# Side-chain replacements in a minibinder against a DUF4352 protein

The starting design is a helical minibinder of 91 residues, modelled with its second and third helices lying across strands and loops of a DUF4352 domain-containing protein from a Sphingobacteriaceae bacterium. All structures and binding effects here are computed, not measured, and may be mistaken.

Target sequence: MIPDSVTFSNHKVVLSIKNIKAKDVFNQPENDTSIEITYNLEVTNNDTINGKYIFINPKNFRLVLDNHHKLTHAFYNASGADPQSTTTSVGNIFNLPAKTKPVALDLFFADSVARVKINFK

Starting design: MSERIKEMYKASKELFEKLKKTKKELGSSFKVIEHNFKIYEHQLDSDNPDDALETFINASKKYGKKYLPKHPDKLSGLLKMAEEIDKKLNQ

Modelled complex:
Amino acid sequence: MIPDSVTFSNHKVVLSIKNIKAKDVFNQPENDTSIEITYNLEVTNNDTINGKYIFINPKNFRLVLDNHHKLTHAFYNASGADPQSTTTSVGNIFNLPAKTKPVALDLFFADSVARVKINFK
Amino acid sequence: MSERIKEMYKASKELFEKLKKTKKELGSSFKVIEHNFKIYEHQLDSDNPDDALETFINASKKYGKKYLPKHPDKLSGLLKMAEEIDKKLNQ
Repeated sequence: MIPDSVTFSNHKVVLSIKNIKAKDVFNQPENDTSIEITYNLEVTNNDTINGKYIFINPKNFRLVLDNHHKLTHAFYNASGADPQSTTTSVGNIFNLPAKTKPVALDLFFADSVARVKINFK
Repeated sequence: MSERIKEMYKASKELFEKLKKTKKELGSSFKVIEHNFKIYEHQLDSDNPDDALETFINASKKYGKKYLPKHPDKLSGLLKMAEEIDKKLNQ
């Protein structure tokens, strides 16, 4: 079962995918449709008030498709949070080939990987 | 902090200050650029400041290109500055 959020560093770091949206993009002259996926990344730093800032570069995140291929971002933002805070970076983008569906996102932090389920609302 | 990191920060700060003067032309996209720049500033003392610099430059290029057709006088020079920093980042 794939969770809705993931934790790293003994639960000091929580990553959540928020406001995920899909938009069909019609490609000319190929007469084909690709899919733009946008999402916001929410970072929660649960370290103590004297803890360290957490930096997240989502460059290495991978979107898992129903055909088992994994995609890199078309565009991504840095994220980060001070101890005892939550921050959100907006407008991270994947571009999917026509006739594919996203199923999960692999998130990376501190040499660890965890998989988050993609849930459209 | 190394001399290379200082030079990259000086160039990036100059770009950011000029982008700030075009805030009206960039609209809400400026908030994305600003977000990435502030994280870059936070990462100057980290093991790899270039990771955060990359996201600031990519955001500047993306939104500079997006609004360039409407505001070429204000944005063309800024896009060239971003491209020069990007070259140095990839060397």

Binder residues I39, Q43, D51 and A52 gather around the target's F55 ring. The target loop from F75 to A78 meets binder H35 and N36 through hydrogen bonds, and T55, A59 and K62 through packing. Binder H42 rests against target Y53, and binder E54 pairs with target K59. Each round modifies the best design so far, called the template.

## Round 1: Q43→V and Y63→N

Binder Q43, in helix 2, lies against target F55, while Y63, in helix 3, grazes target F75. Predicted affinity decreases sharply, and the starting design remains the template. The variant cannot be placed reliably on the target. Both new side chains are shorter and may leave those rings less covered.

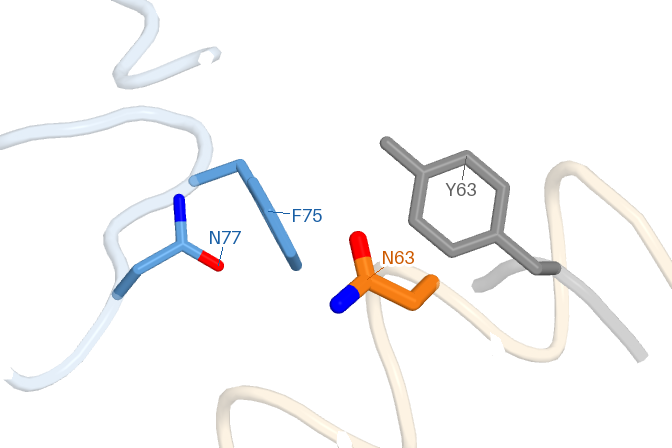
Binder Y63→N, laid onto the template's pose near target F75 and N77, with the old side chain gray, the new one orange and target residues blue. The close-ups each come from a single predicted structure, whose polar contacts are dashed; a bond that most other predictions lack is treated as absent in the text.

## Round 2: V32→Q

In helix 2, binder V32 only brushes target N77 and V90. Predicted affinity is essentially unchanged, and the replacement is not kept. Glutamine hydrogen-bonds to N77 and reaches V90, but binder E54 loses its bond to target Y76, and binder A59 its contact with target F75. The gains and losses may cancel.

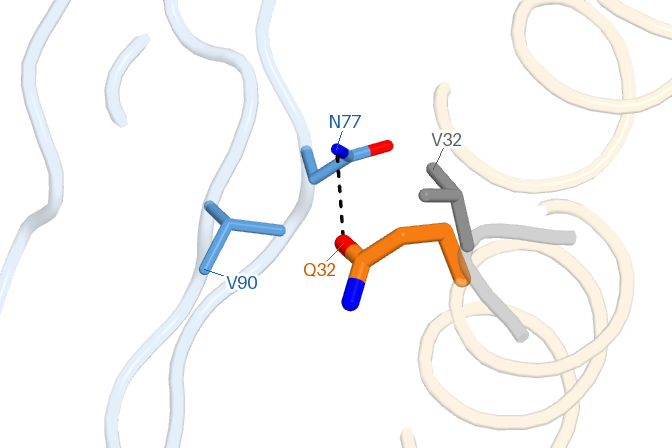
Binder V32→Q beside target N77 and V90.

## Round 3: H35→K, N36→A, K62→M and Y63→R

Binder H35 and N36 both hydrogen-bond to the backbone of target A78, with H35 also touching S89 and N36 bonding to N77. Binder K62 and, faintly, Y63 meet target F75. The variant comes out far behind in the prediction and is dropped. No dependable arrangement emerges. Alanine cannot make asparagine's side-chain hydrogen bonds, which is one possible cause among four changes.

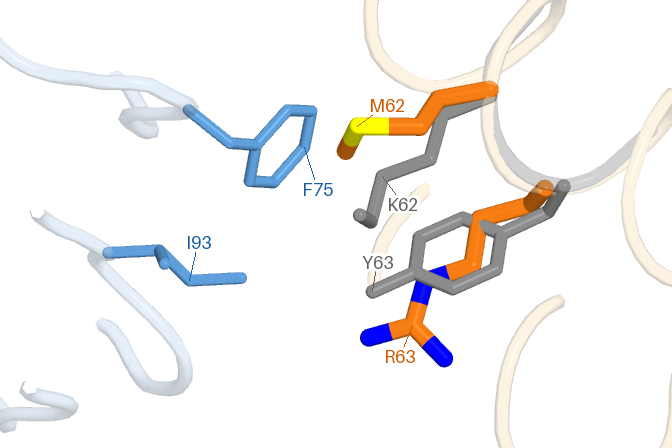
Binder K62→M and Y63→R, overlaid on the template's pose, with target F75 and I93.

## Round 4: N36→E and D51→G

Binder N36 links to target N77 and A78, and D51, in helix 3, borders target F55. Predicted binding is much weaker, so the template stands. The new contacts are uncertain. Glutamate lacks the amide's hydrogen-bond donor, while glycine removes a side chain and tends to loosen helices, so either could contribute.

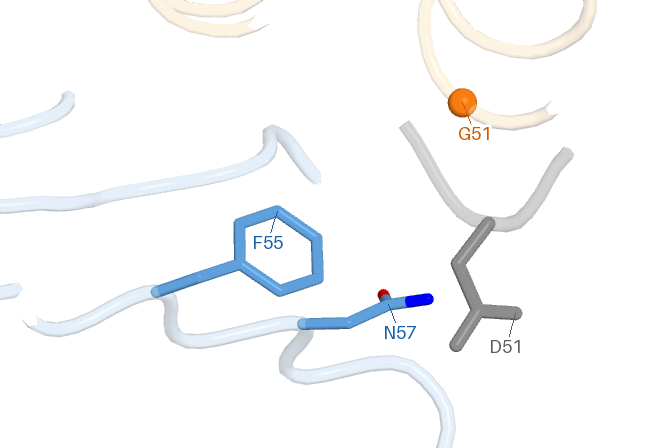
Binder D51→G, superimposed on the template's pose, with target F55 and N57.

## Round 5: A52→V and Y63→Q

The methyl group of binder A52 sits against target F55, and binder Y63 skims target F75. The pair is predicted to destabilize the complex severely and is discarded. The model settles on no trustworthy geometry. Branched valine may crowd F55, although this is also another variant that gives up the ring at binder position 63.

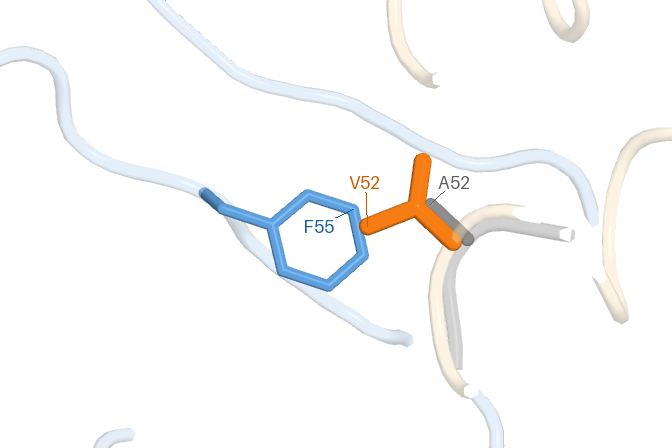
Binder A52→V next to target F55.

## Round 6: K62→Y

Binder K62, in helix 3, lies along target F75. With tyrosine there, predicted affinity is lower, and the template is unchanged. The new ring still meets F75, binder Y63 joins it, and E54 gains contacts with target N57 and Y76. In helix 2, however, H35 and N36 lose their packing against target S89 and N77, respectively. One helix may be settling in at the other's expense.

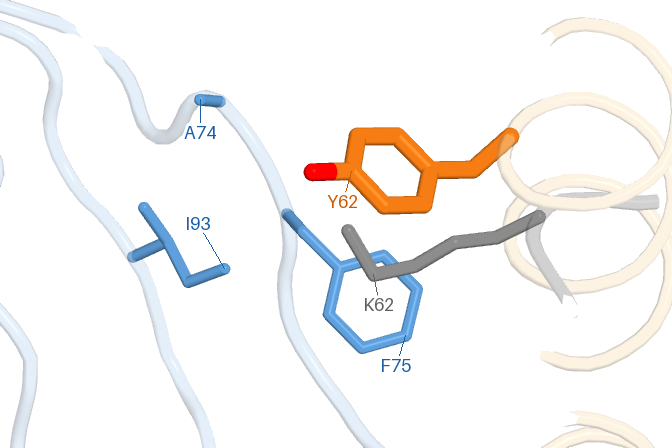
Binder K62→Y among target A74, F75 and I93.

## Round 7: N36→L, A52→R, T55→S and K62→V

Binder N36 bonds to target N77 and A78. In helix 3, A52 touches target F55, T55 touches Y76 and A78, and K62 touches F75. A large decrease in predicted affinity follows, and none is retained. With the binder's placement unresolved, plausible causes include the loss of the amide at 36 and the bulk of arginine beside F55.

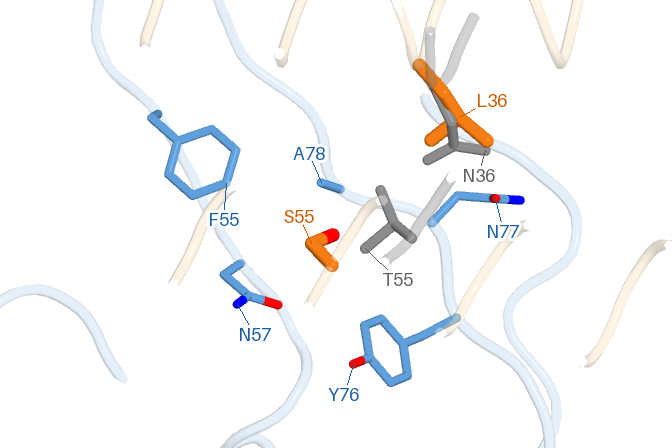
Binder T55→S and N36→L with target F55, Y76, N77 and A78.

## Round 8: H35→Y, N36→R, I39→F and T55→W

All four binder residues contact target A78, and I39 also spans target F55 and S79. In the prediction this variant finishes far behind the template, which stays. Its contacts cannot be assigned with confidence. Every replacement adds bulk around the same small patch, so together they may hold the helices off the target.

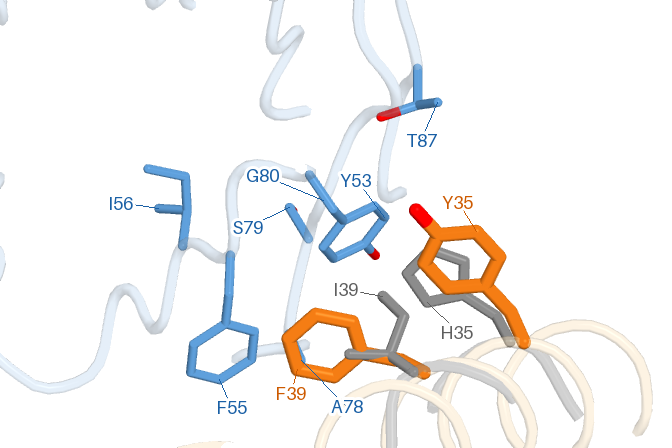
Binder I39→F and H35→Y, laid onto the template's pose, near target Y53, F55, A78 and S79.

## Round 9: E54→S and A59→Y

Binder E54 forms a salt bridge with target K59 and a hydrogen bond with Y76, while binder A59 faces target F75. Predicted binding is far weaker, and both replacements are set aside. No clear binding mode remains. Tyrosine may not fit where a methyl group did, but its effect cannot be separated from the loss of glutamate.

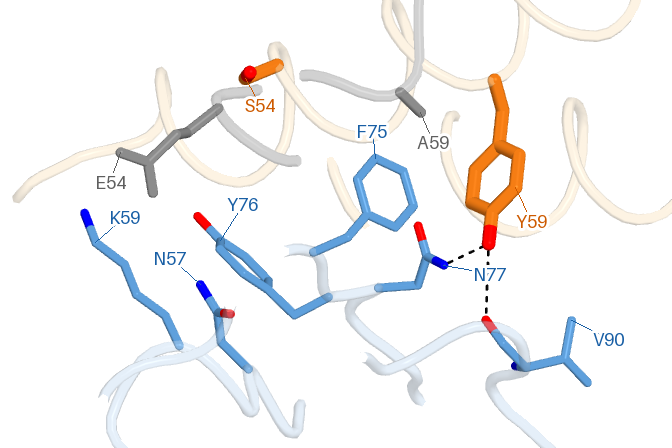
Binder A59→Y and E54→S with target K59, F75 and Y76.

## Round 10: V32→K, I39→E, N58→E and K62→E

Binder I39 nestles among target F55, A78 and S79, and binder K62 leans on F75. Binder V32 makes glancing contact with target N77 and V90, as binder N58 does with F75 and Y76. The set is predicted to destabilize the complex greatly and is not adopted. There is no reliable structure to inspect, though burying a charge at the nonpolar position 39 would probably be costly.

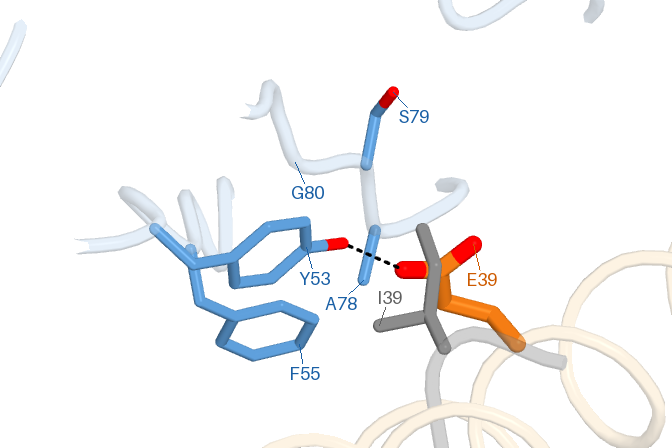
Binder I39→E with target Y53, F55, A78 and S79.

## Round 11: T55→I and K62→Y

Binder T55 rests on target Y76 and A78, and binder K62 on F75. Predicted affinity increases, and this variant becomes the template. Isoleucine keeps threonine's contacts and extends to target F55 and N77. Binder Y62 and Y63 both meet F75, while E54 loses its bond to Y76. Since K62→Y alone was unfavorable, the gain points to T55→I, at least alongside that tyrosine. Its larger nonpolar side chain probably fills the space between F55 and the loop better.

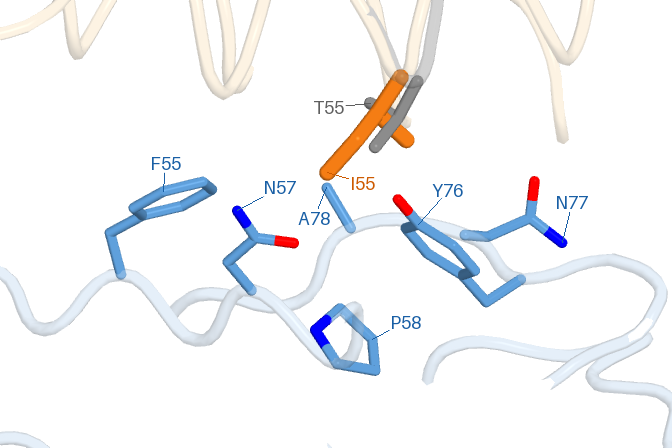
Binder T55→I amid target F55, Y76, N77 and A78.

## Round 12: V32→K, H35→K, D45→G and Y67→N

In this template, binder V32 touches target N77, and H35 engages target A78 and S89. Binder D45, in a loop, and Y67, in helix 3, have no persistent target partner. Predicted binding holds about level, and the replacements are not carried forward. K32 reaches target V90, K35 bonds to the backbone of target T88, and binder Y63 bonds to N77. The new contacts seem roughly to substitute for the old.

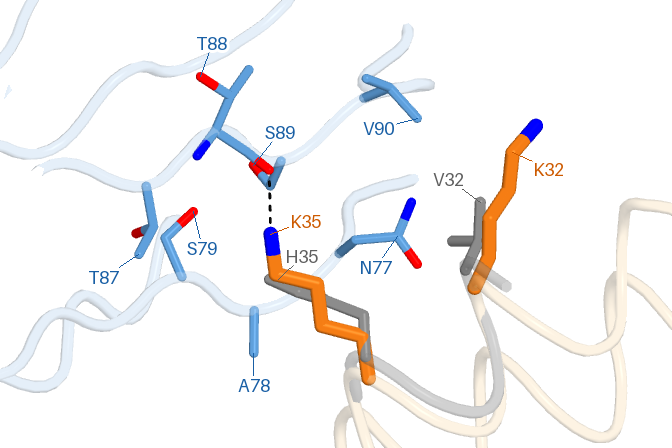
Binder H35→K and V32→K near target N77, A78, T88 and V90.

## Round 13: H42→R

Binder H42, in helix 2, sits against target Y53. Predicted binding is stronger with arginine, which enters the template. R42 preserves the Y53 contact and adds a salt bridge to target D82. Its length and positive charge likely let it lie along the ring while reaching the acidic loop residue.

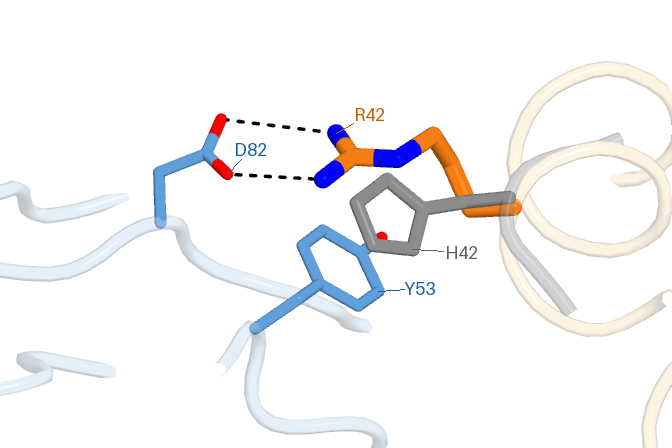
Binder H42→R with target Y53 and D82.

## Round 14: A52→H and E54→Q

Binder A52 adjoins target F55, and binder E54 pairs with target K59. Predicted affinity is much lower, leaving the template as it is. The variant finds no convincing position on the target. Glutamine removes a charge, and histidine, like valine and arginine before it, may be too large for position 52.

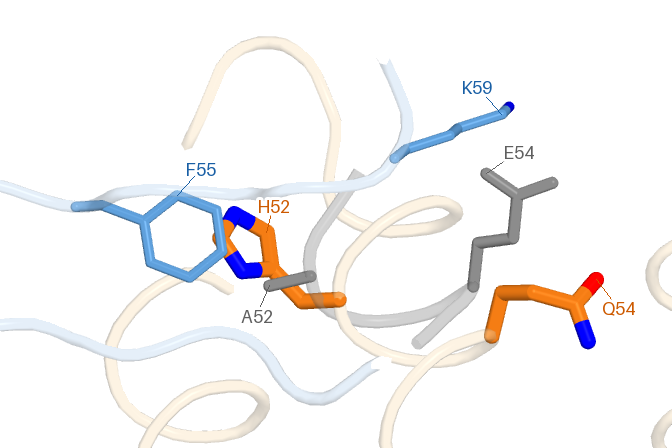
Binder A52→H and E54→Q beside target F55 and K59.

## Round 15: A11→L, S29→D, V32→Q and H35→Q

Binder A11, in helix 1, and S29, in helix 2, make no lasting target contact. V32 just reaches target N77, and H35 bonds to the backbone of target A78. The variant comes out ahead in the prediction, and all four replacements join the template.

Q32 lies against target N77 and V90 and bonds to the V90 backbone, while Q35 bonds to the backbone of target T88. Binder Y63 gains a bond to N77, and I55 renews its contact with target F55. Long amides may suit these accessible backbone groups. Still, V32→Q alone made no difference earlier, and the other replacements could also act through the binder's fold, so none can take sole credit.

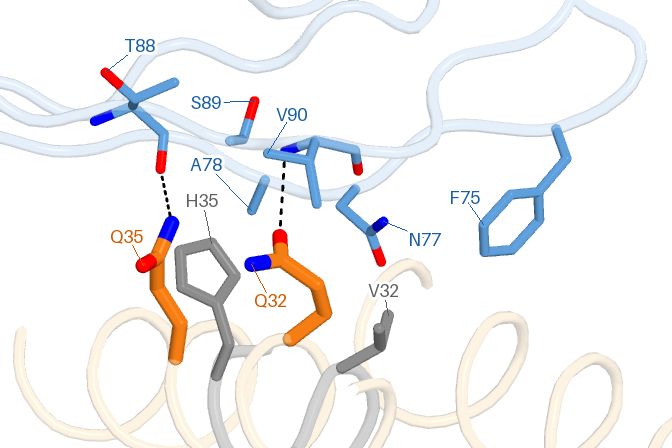
Binder H35→Q and V32→Q with target N77, A78, T88 and V90.

## Round 16: E54→R and Y62→W

Binder E54 holds its salt bridge to target K59, and Y62 covers target F75. Predicted affinity stays about the same, and the template is retained. R54 has no consistent target partner, whereas W62 touches both F75 and target I93. Either the salt bridge contributes little, or the broader ring makes up for its loss.

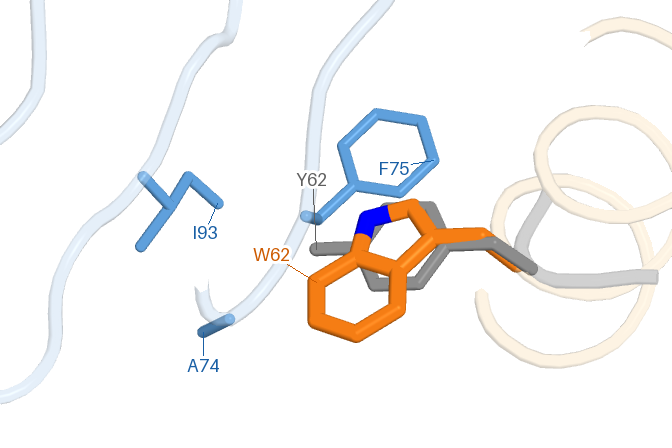
Binder Y62→W near target A74, F75 and I93.

## The resulting design

The best design is the template from round 15, carrying A11→L, S29→D, V32→Q, H35→Q, H42→R, T55→I and K62→Y. It comes out far ahead of the starting design in the prediction, and its interface is modelled with confidence.

Final design: MSERIKEMYKLSKELFEKLKKTKKELGSDFKQIEQNFKIYERQLDSDNPDDALEIFINASKYYGKKYLPKHPDKLSGLLKMAEEIDKKLNQ

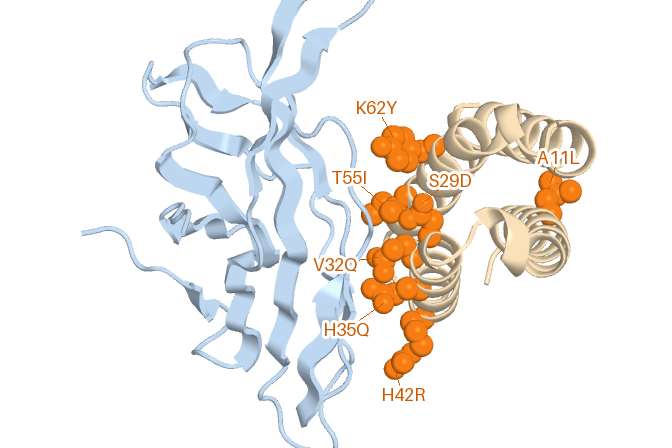
The whole final complex, with the target pale blue, the binder pale orange and side chains that differ from the start as orange spheres.

## What the target asks of a binder

The predictions favor a closely fitted nonpolar center over target F55 and A78, with isoleucine at binder positions 39 and 55, bordered by Q43, D51 and a small A52. They also favor a long cationic side chain at binder position 42, between target Y53 and D82. The evidence is most direct for I55 and R42.

Around that center, the favored design uses neutral amides at binder positions 32, 35 and 36 to hydrogen-bond with the target backbone at V90, T88 and A78. It covers target F75 with a small A59 and aromatic rings at 62 and 63, although tyrosine at 62 is unfavorable on its own. The salt bridge from binder E54 appears dispensable, at least alongside W62.

The predictions disfavor variants that enlarge binder A52 or A59, put a charge or ring at 39, place serine or tryptophan at 55, or give up N36, Q43, D51 or Y63. These changes appear only in combinations, so each is a risk to avoid whose individual cost remains unknown.